The target was the GST C-terminal domain of chloroplastic glutathione S-transferase L2 from Arabidopsis thaliana.

Target sequence: NKVPALEHNNRVLGESLDLIKYIDTNFEGPSLTPDGLEKQVVADELLSYTDSFSKAVRSTLNGTDTNAADVAFDYIEQALSKFNEGPFFLGQFSLVDVAYAPFIERFRLILSDVMNVDITSGRPNLALWIQEMNKIEAYTETRQDPQELVERYKRRV

Starting minibinder sequence: SSMERFEKKLEKIKDKFSDQRKQNLLFLTRILKTIYEKQKDKDGKEIISKAIKSEIKFLKRLFKGHENLEELLKIFEEFNEEVMNEN

Folding the sequences together gives this model.
Amino acid sequence: NKVPALEHNNRVLGESLDLIKYIDTNFEGPSLTPDGLEKQVVADELLSYTDSFSKAVRSTLNGTDTNAADVAFDYIEQALSKFNEGPFFLGQFSLVDVAYAPFIERFRLILSDVMNVDITSGRPNLALWIQEMNKIEAYTETRQDPQELVERYKRRV
Amino acid sequence: SSMERFEKKLEKIKDKFSDQRKQNLLFLTRILKTIYEKQKDKDGKEIISKAIKSEIKFLKRLFKGHENLEELLKIFEEFNEEVMNEN
């Protein structure tokens, strides 16, 4: 699964942003090796899924489908187990993580406040992903105040 | 700098996007800024350009169908041109 926690401190800490690895993962890669081609296919699938993911969670929040969010987060949990060289969707940090970050962050806060649901319960890969994303300054500096985000949702602003 | 001009252009249009897409754009911009700051003094414009081009490909996929996608891509493309044309 994931690289073992005792193997390398930098991997355990989820390195805030390793620019060389980011560039290597996203830019060229990969079409000459089986791993690169697989990551490209998985990335395409995950990016295409973002709209369905959002719709599924919203349908649970609005009462239309009580199980849709659970199914969606189970899919995310399974997707995060696909590559074992790190905690991110493609193993190493990539643009797939960028795509999902604001959706997962927003839905985690809203589901917790509105429905008393902890999306990480039973989902250790998702829990680790959130923990490692919180270490990336480029991401956390874009974040809205959690309390303000939830209050805006409640007002539907 | 070319980075400052890029940020200024993005600031003018960011409110045309939903909160989640705006956060995507801000995250992408911070990533590019980090790469730009680390590479600008090392003759690293090829690396910066590769990062910009990767984000362009990403935006075409993630923002497909958005009415402001072409304007957004132009801002990124101009940044790439400015980076590559610096001597």
């Amino acid at each position: 699964n994931k690289v073992p926690a005792l193997e390398h401190n930098n991997r355990v800490l989820g390195e805030s942003l390793d620019l060389i690895k980011y560039i290597d993962t996203n830019f060229e890669g990969p079409s000459l090796t089986p791993d690169g081609l697989e990551k490209q296919v998985v990335a395409d699938e995950l990016l295409s899924y973002t709209d369905s993911f959002s719709k599924a969670v919203r349908s649970t929040l609005n009462g239309t489908d009580t199980n849709a969010a659970d199914v969606a987060f189970d899919y995310i949990e399974q997707a995060l187990s696909k590559f074992n060289e790190g905690p991110f969707f493609l193993g190493q940090f990539s643009l797939v993580d960028v795509a999902y970050a604001p959706f997962i962050e927003r839905f985690r806060l809203i589901l917790s406040d509105v429905m008393n649901v902890d999306i990480t319960s039973g989902r250790p890969n998702l829990a680790l992903w959130i923990q490692e994303m919180n270490k990336i300054e480029a991401y956390t500096e874009t974040r809205q105040d959690p309390q303000e985000l939830v209050e805006r949702y409640k007002r539907r602003v | 700098s070319s980075m400052e001009r890029f940020e200024k252009k993005l600031e003018k249009i960011k409110d045309k996007f939903s909160d989640q897409r705006k956060q995507n754009l801000l995250f992408l911009t911070r990533i590019l800024k980090t790469i730009y700051e680390k590479q600008k003094d090392k003759d690293g414009k090829e690396i910066i350009s590769k990062a910009i081009k990767s984000e362009i490909k990403f935006l075409k996929r993630l923002f497909k169908g958005h009415e402001n996608l072409e304007e957004l891509l132009k801002i990124f493309e101009e940044f790439n041109e400015e980076v590559m044309n610096e001597n």

Every structure and outcome here came from computation, and none was measured in an experiment.

## Step 1: E4→D

The mutation E4→D was predicted to be tolerated, ranking about level with the starting design, which remained the baseline. Position 4 sat in the binder's first helix, and neither side chain made lasting contact with the target. Shortening an acid by one carbon so far from the interface apparently mattered little.

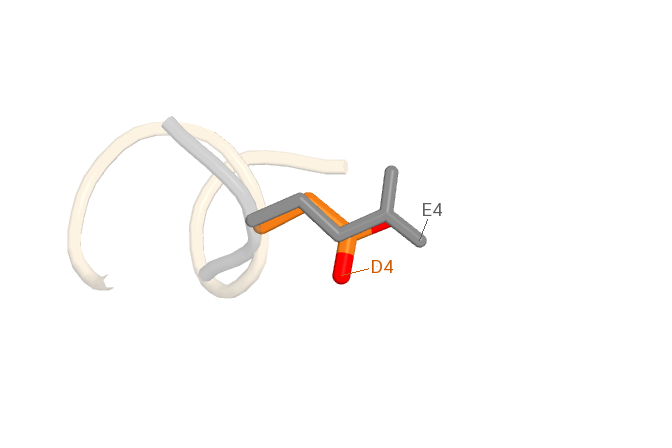
E4→D, with no target residue near enough to draw; close-ups show the old side chain in gray, the new one in orange and target residues in blue. The close-ups each come from a single predicted structure, whose polar contacts are dashed; the text counts only contacts that most of the models share.

## Step 2: F27→Y

F27→Y, in the binder's second helix, brought a large predicted loss and was dropped. The phenylalanine had nestled among the target's F93, V98, M133, I136, A138 and Y139, a largely hydrophobic pocket. With tyrosine, the binder could not be placed reliably at all. The two rings differ only by a hydroxyl, so the pocket may have lacked either room for that group or a hydrogen-bonding partner for it.

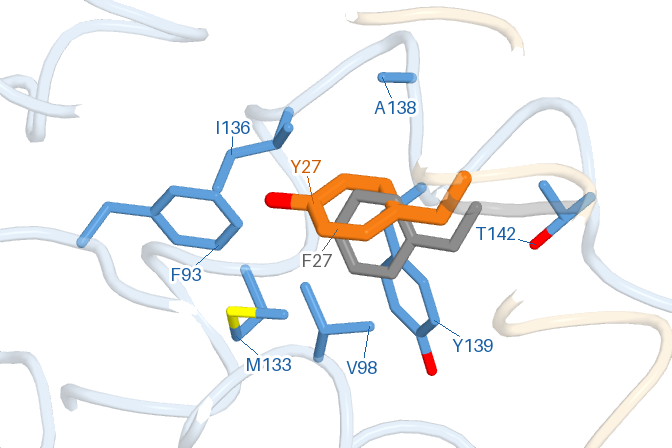
F27→Y, laid onto the earlier design's pose, with target F93, V98, M133, I136, A138, Y139 and T142.

## Step 3: K50→P

With K50→P, computed binding went down sharply, and the lysine stayed. It had rested against the target's own F27 from the binder's third helix, whereas the proline variant yielded no trustworthy arrangement of the complex. Proline lacks the backbone hydrogen that helices rely on and tends to kink them, so the damage may have reached well beyond one contact.

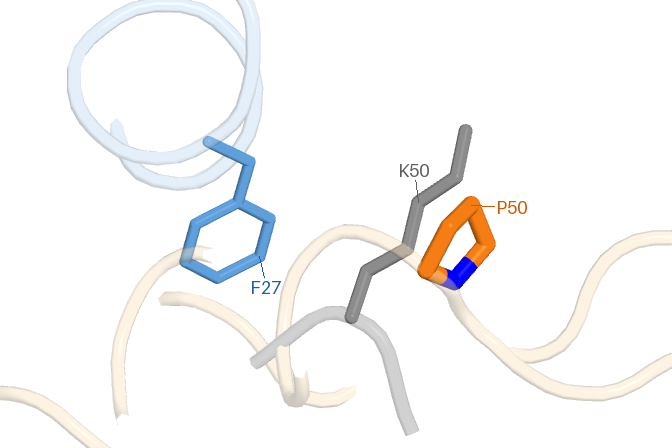
K50→P, laid onto the earlier design's pose, beside target F27.

## Step 4: Q23→I

Q23→I ranked far worse than the baseline and was set aside. From helix 2, the glutamine had touched target P102 and hydrogen-bonded to target T142. Isoleucine kept the first contact but had no polar group for the second. Nearby, binder D19 lost its salt bridge to target R152, and binder Q20 parted from target P102 and R106. The amide seemed to help seat this whole end of the helix.

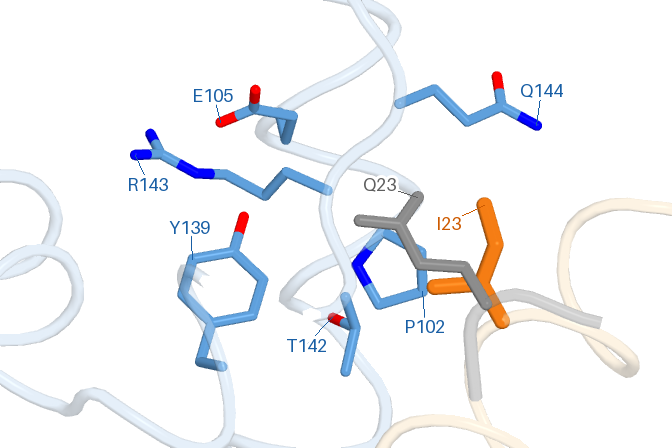
Q23→I with target P102, E105, Y139, T142, R143 and Q144.

## Step 5: D19→W

Predicted affinity decreased with D19→W, which was not kept. The aspartate, in helix 2, had formed a salt bridge with target R152. Tryptophan instead spread across target P102, R106, Q144 and L149 and hydrogen-bonded to Q144. A few other contacts appeared, but binder Q23 lost its bond to target T142, and binder F27 lost touch with target I136. Broader coverage apparently could not make up for the charge pair and the disturbed neighbours.

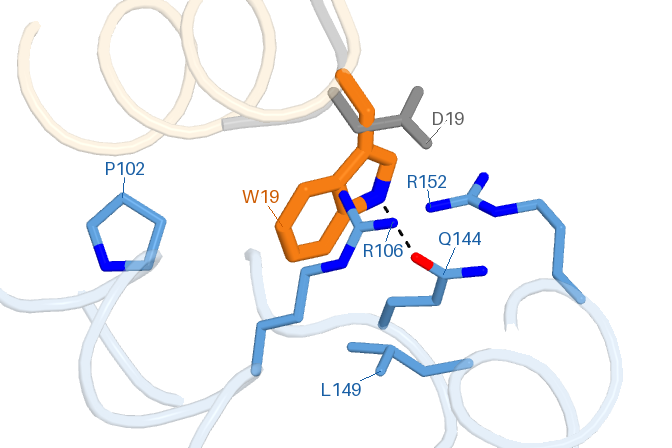
D19→W with target P102, R106, Q144, L149 and R152.

## Step 6: R30→Y

R30→Y left computed binding essentially unchanged, so the baseline stood. The helix 2 arginine had lain along target A138 and E141, forming a salt bridge with the latter. Tyrosine gave up the bridge but still covered both residues and added target V12 and T142. The binder shifted, and its Q23 no longer bonded to T142. The ring's wider footprint may have roughly offset the lost polar interactions.

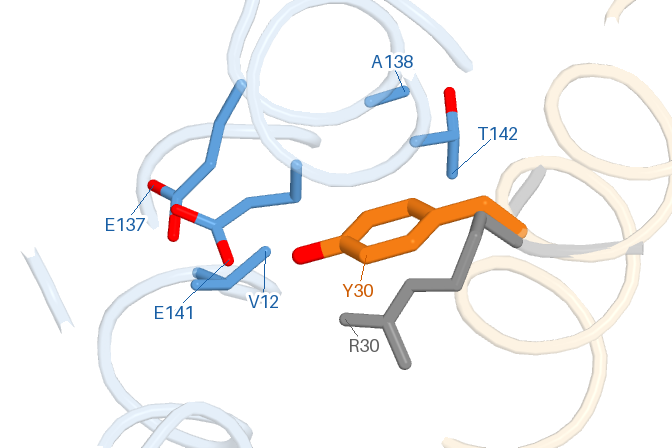
R30→Y with target V12, E137, A138, E141 and T142.

## Step 7: N24→V

N24→V was predicted to be damaging and went no further. The asparagine, in helix 2, had hydrogen-bonded to the backbone of target V98, while valine only leaned on target P102. Binder Q23, I31 and F58 also lost their links to target T142, F93 and V98, respectively. This small side chain seemingly offered too little contact to repay the hydrogen bond it removed.

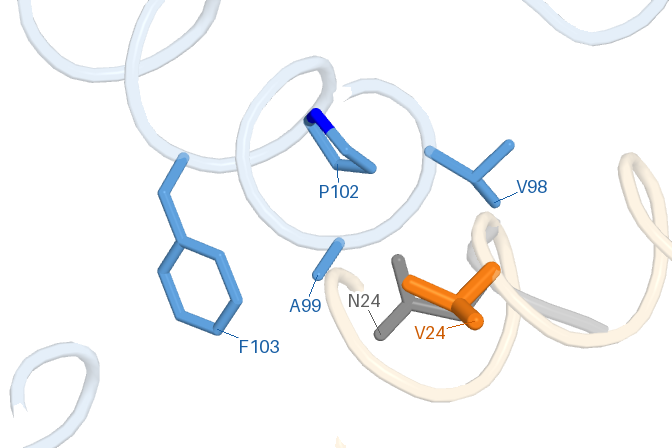
N24→V with target V98, A99, P102 and F103.

## Step 8: A51→D

The variant carrying A51→D ranked worse and was discarded. The helix 3 alanine had sat against the target's F27, but aspartate found no consistent partner. The binder moved, gaining some contacts while losing others, including the bond from its Q23 to target T142. A carboxylate is costly to strip of water and was probably a poor match for that aromatic surface.

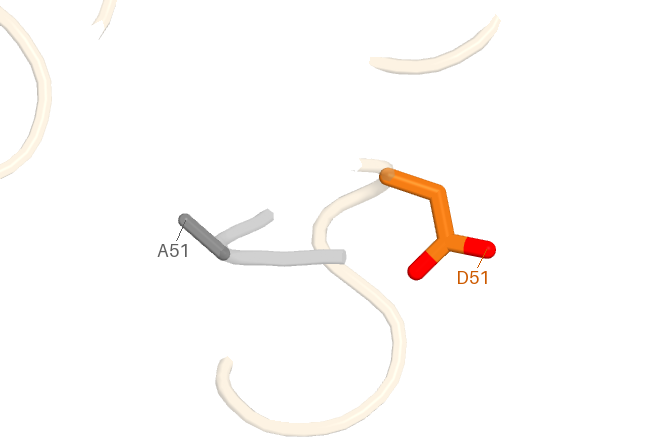
A51→D, with the old binder laid onto the new pose and no target residue near enough to draw.

## Step 9: K38→W

A large predicted loss followed K38→W, and the baseline held. The lysine, in helix 2, had only grazed target L19, yet with tryptophan the binder had no dependable position on the target. So faint a contact did not explain the result. The bulky ring might have crowded the edge of the interface or disturbed the binder's own fold.

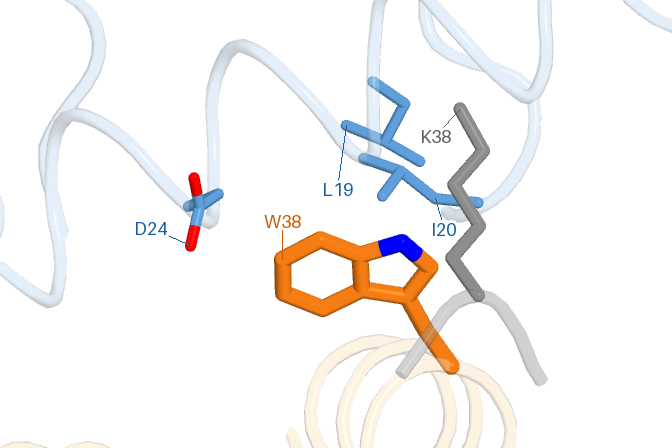
K38→W with target L19, I20 and D24.

## Step 10: K50→V

Computed binding went down with K50→V, though less steeply than with proline, and lysine was again retained. Valine touched target D24 in place of the target's F27, and binder T34 lost contact with target L19. Lysine's long chain may have reached the aromatic ring more easily. Both replacements were also poorer helix formers, proline especially so, which fitted the order of the predicted losses.

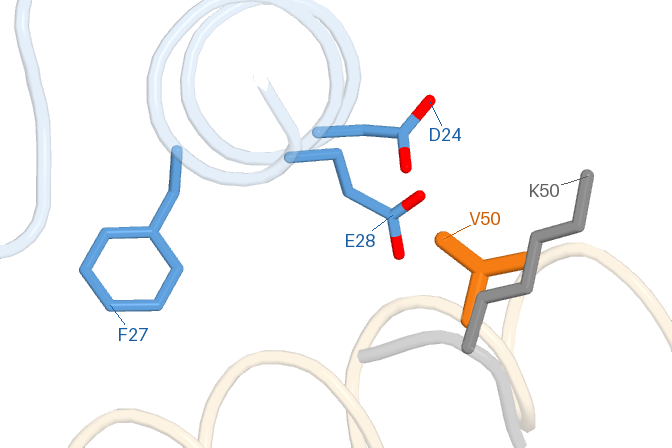
K50→V with target D24, F27 and E28.

## Step 11: R30→V

R30→V lowered predicted affinity and was not adopted. Valine met target A138 and T142 but lost all of arginine's contact with target E141, including the salt bridge. Binder Q20, Q23 and F27 each shed an interaction too. Since tyrosine had been tolerated without a charge, the likelier problem was size: both larger side chains reached E141, and valine fell short.

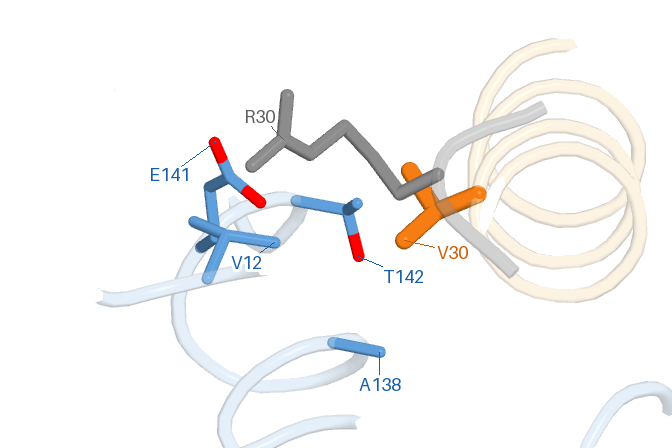
R30→V with target V12, A138, E141 and T142.

## Step 12: F27→V

Making F27→V in the binder gave a predicted loss, leaving the baseline as it was. Valine still touched target V98, A138 and Y139 and picked up T142, but it no longer reached F93, M133 or I136. Binder L28 and I31 lost contacts as well. Taken with the tyrosine result, this suggested a pocket closely matched to phenylalanine, which valine underfilled.

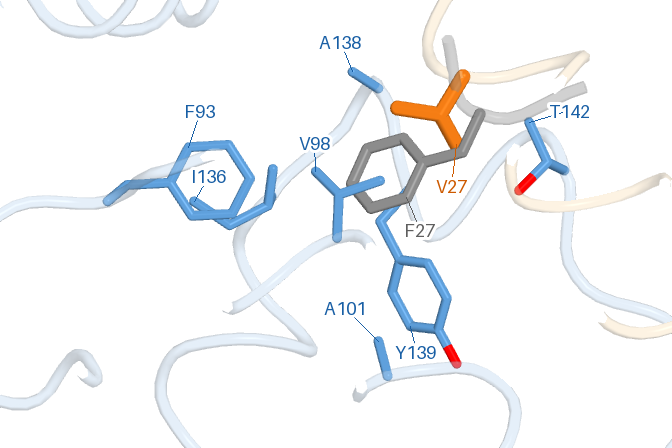
Binder F27→V with target F93, V98, A101, I136, A138, Y139 and T142.

## Step 13: I31→V

I31→V was predicted to be tolerated, but offered no advantage and was not carried forward. In helix 2, isoleucine had contacted target Y22 and F93; valine kept Y22 and traded F93 for L19. Binder F27 and L28 lost some hydrophobic contact, while binder R21 and Q23 gained hydrogen bonds to target T50 and Y139. These changes may have cancelled out.

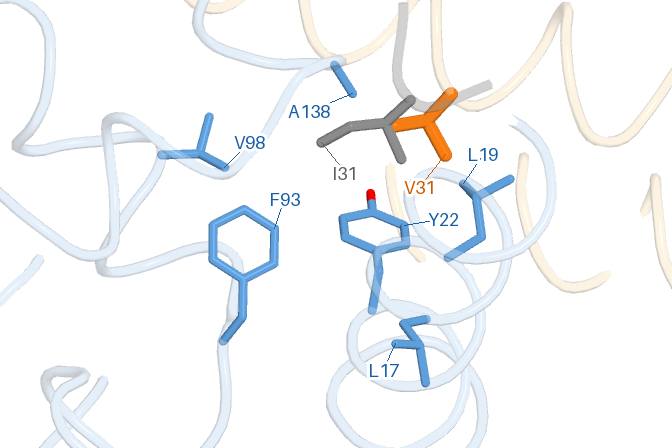
I31→V with target L17, L19, Y22, F93, V98 and A138.

## Step 14: N24→I

N24→I produced a large predicted gain and became the new baseline. Like valine, isoleucine sacrificed the hydrogen bond to the backbone of target V98, but it lay against both A99 and P102 of the target, where valine had met only P102. Binder R61 also gained a hydrogen bond to the backbone of target D44.

The two substitutions differed by a single carbon. That extra reach plausibly let isoleucine fill the nonpolar space well enough to outweigh the lost bond, without the neighbouring losses seen with valine.

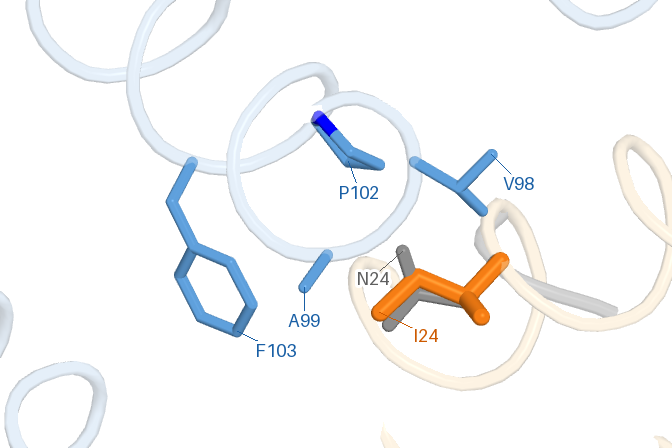
N24→I with target V98, A99, P102 and F103.

## Step 15: Q20→E

On that new baseline, Q20→E increased predicted affinity and was kept alongside I24. The helix 2 glutamine had been touching target F103 and R106. Glutamate preserved both contacts, added target P102 and formed a salt bridge with target R58. Binder Q23 gained a hydrogen bond to R106, although binder I35 drew away from target I23. A negative charge on a side chain of nearly the same shape probably suited this arginine-bearing patch.

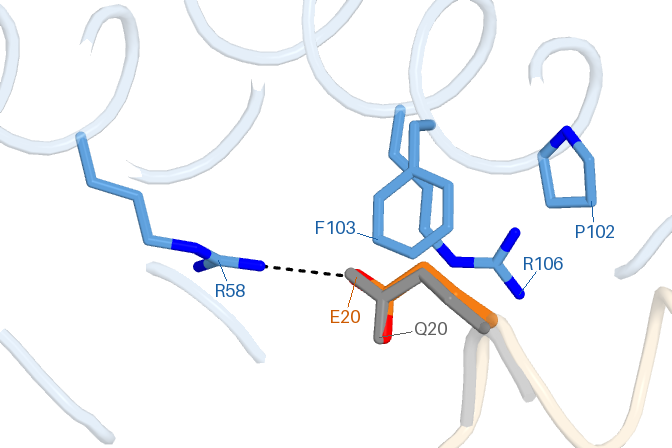
Q20→E with target R58, P102, F103 and R106.

## Step 16: T34→E

T34→E ranked about the same as the doubly mutated baseline and was left out. By then, this helix 2 threonine had no persistent contact with the target, and glutamate merely brushed target L17 and L19. Leucines offer an acid no charged partner, and the side chain could probably remain in water at little cost or benefit.

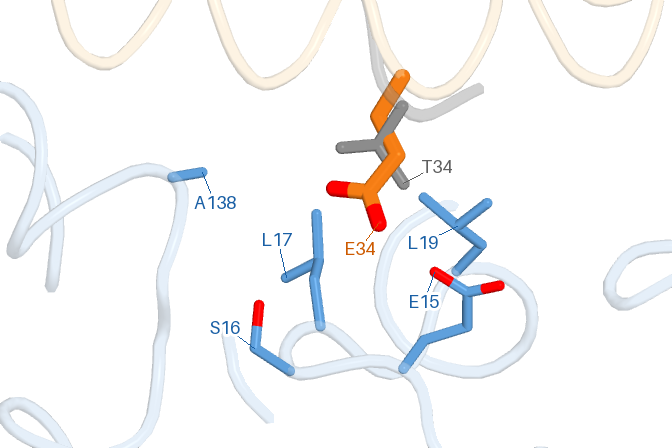
T34→E with target E15, S16, L17, L19 and A138.

## Step 17: L28→A

Computed binding held steady with L28→A, so the baseline kept its leucine. That helix 2 residue had pressed against target V98, which alanine scarcely reached. Meanwhile, binder R21 formed a salt bridge with target D51, and binder E55 came against target L95. Either those additions compensated, or the leucine had contributed little to begin with.

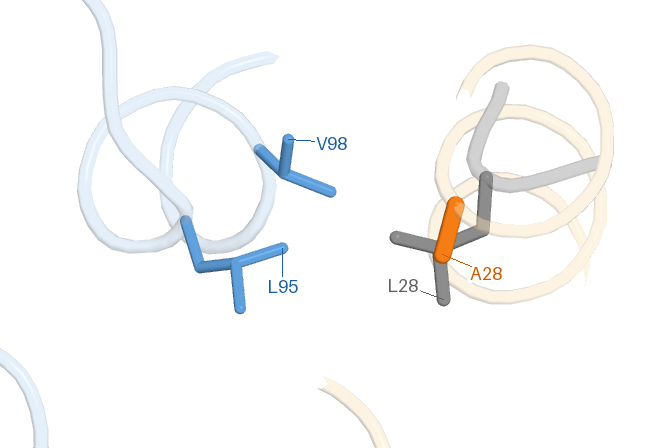
L28→A with target L95 and V98.

## Step 18: L62→F

L62→F was predicted to be advantageous and joined the baseline. From helix 3, leucine had contacted target T50 and A99; phenylalanine retained both and extended to target L47. Elsewhere, binder D19 gained a salt bridge to target R106, binder I24 reached target V98, and binder K57 met target E28. The larger ring likely covered this mostly nonpolar patch more fully and may have helped settle both helices.

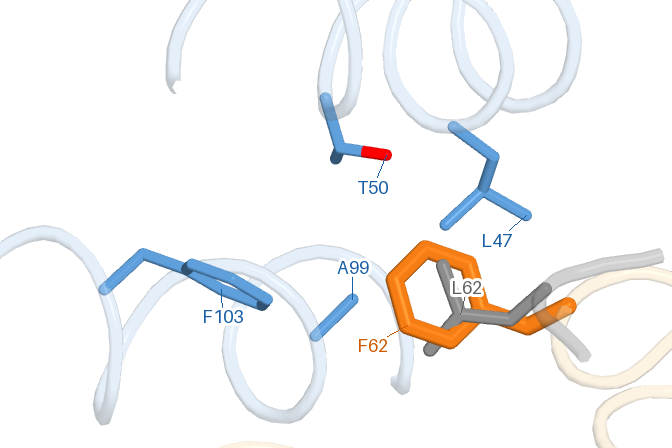
L62→F with target L47, T50, A99 and F103.

## The resulting design

The best design carried Q20→E/N24→I/L62→F. It ranked far better than the start, and its interface was predicted with confidence.

Final sequence: SSMERFEKKLEKIKDKFSDERKQILLFLTRILKTIYEKQKDKDGKEIISKAIKSEIKFLKRFFKGHENLEELLKIFEEFNEEVMNEN

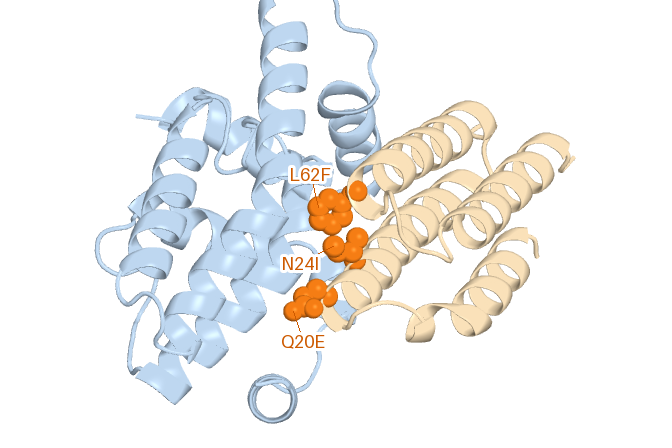
The whole final complex, with the target in pale blue, the binder in pale orange and the side chains that differ from the start as orange spheres.

## What this target wants

The predictions favored a closely fitted hydrophobic core built from the binder's second and third helices. Binder position 27 did best as phenylalanine, in the pocket formed by target F93, V98, M133, I136, A138 and Y139. Position 24 favored isoleucine, long enough to span target V98, A99 and P102, and position 62 favored phenylalanine over target L47, T50 and A99. Binder F58 lay on the adjoining surface, though it was never varied.

Around that core, the predictions favored acids at binder positions 19 and 20, near target R106 and R152. The bridge from binder E20 to target R58 did not persist in the final model, making it a less certain feature. Position 23 favored glutamine, which ended up hydrogen-bonded to target E105, R106 and T142. Position 30 needed reach toward target E141, supplied by either arginine or tyrosine. Binder R61, also untested, made polar contacts with target D44 and S48. Positions 4, 28, 31 and 34 tolerated the one change tried at each.

The predictions argued against tyrosine at binder position 27, valine at 24, 27 or 30, isoleucine at 23, and tryptophan at 19 or 38. They also disfavored proline or valine at 50 and aspartate at 51, where the original residues had faced the target's F27. Overall, computed binding rose when a side chain filled nearby nonpolar space or matched local charge while leaving the surrounding polar interactions intact.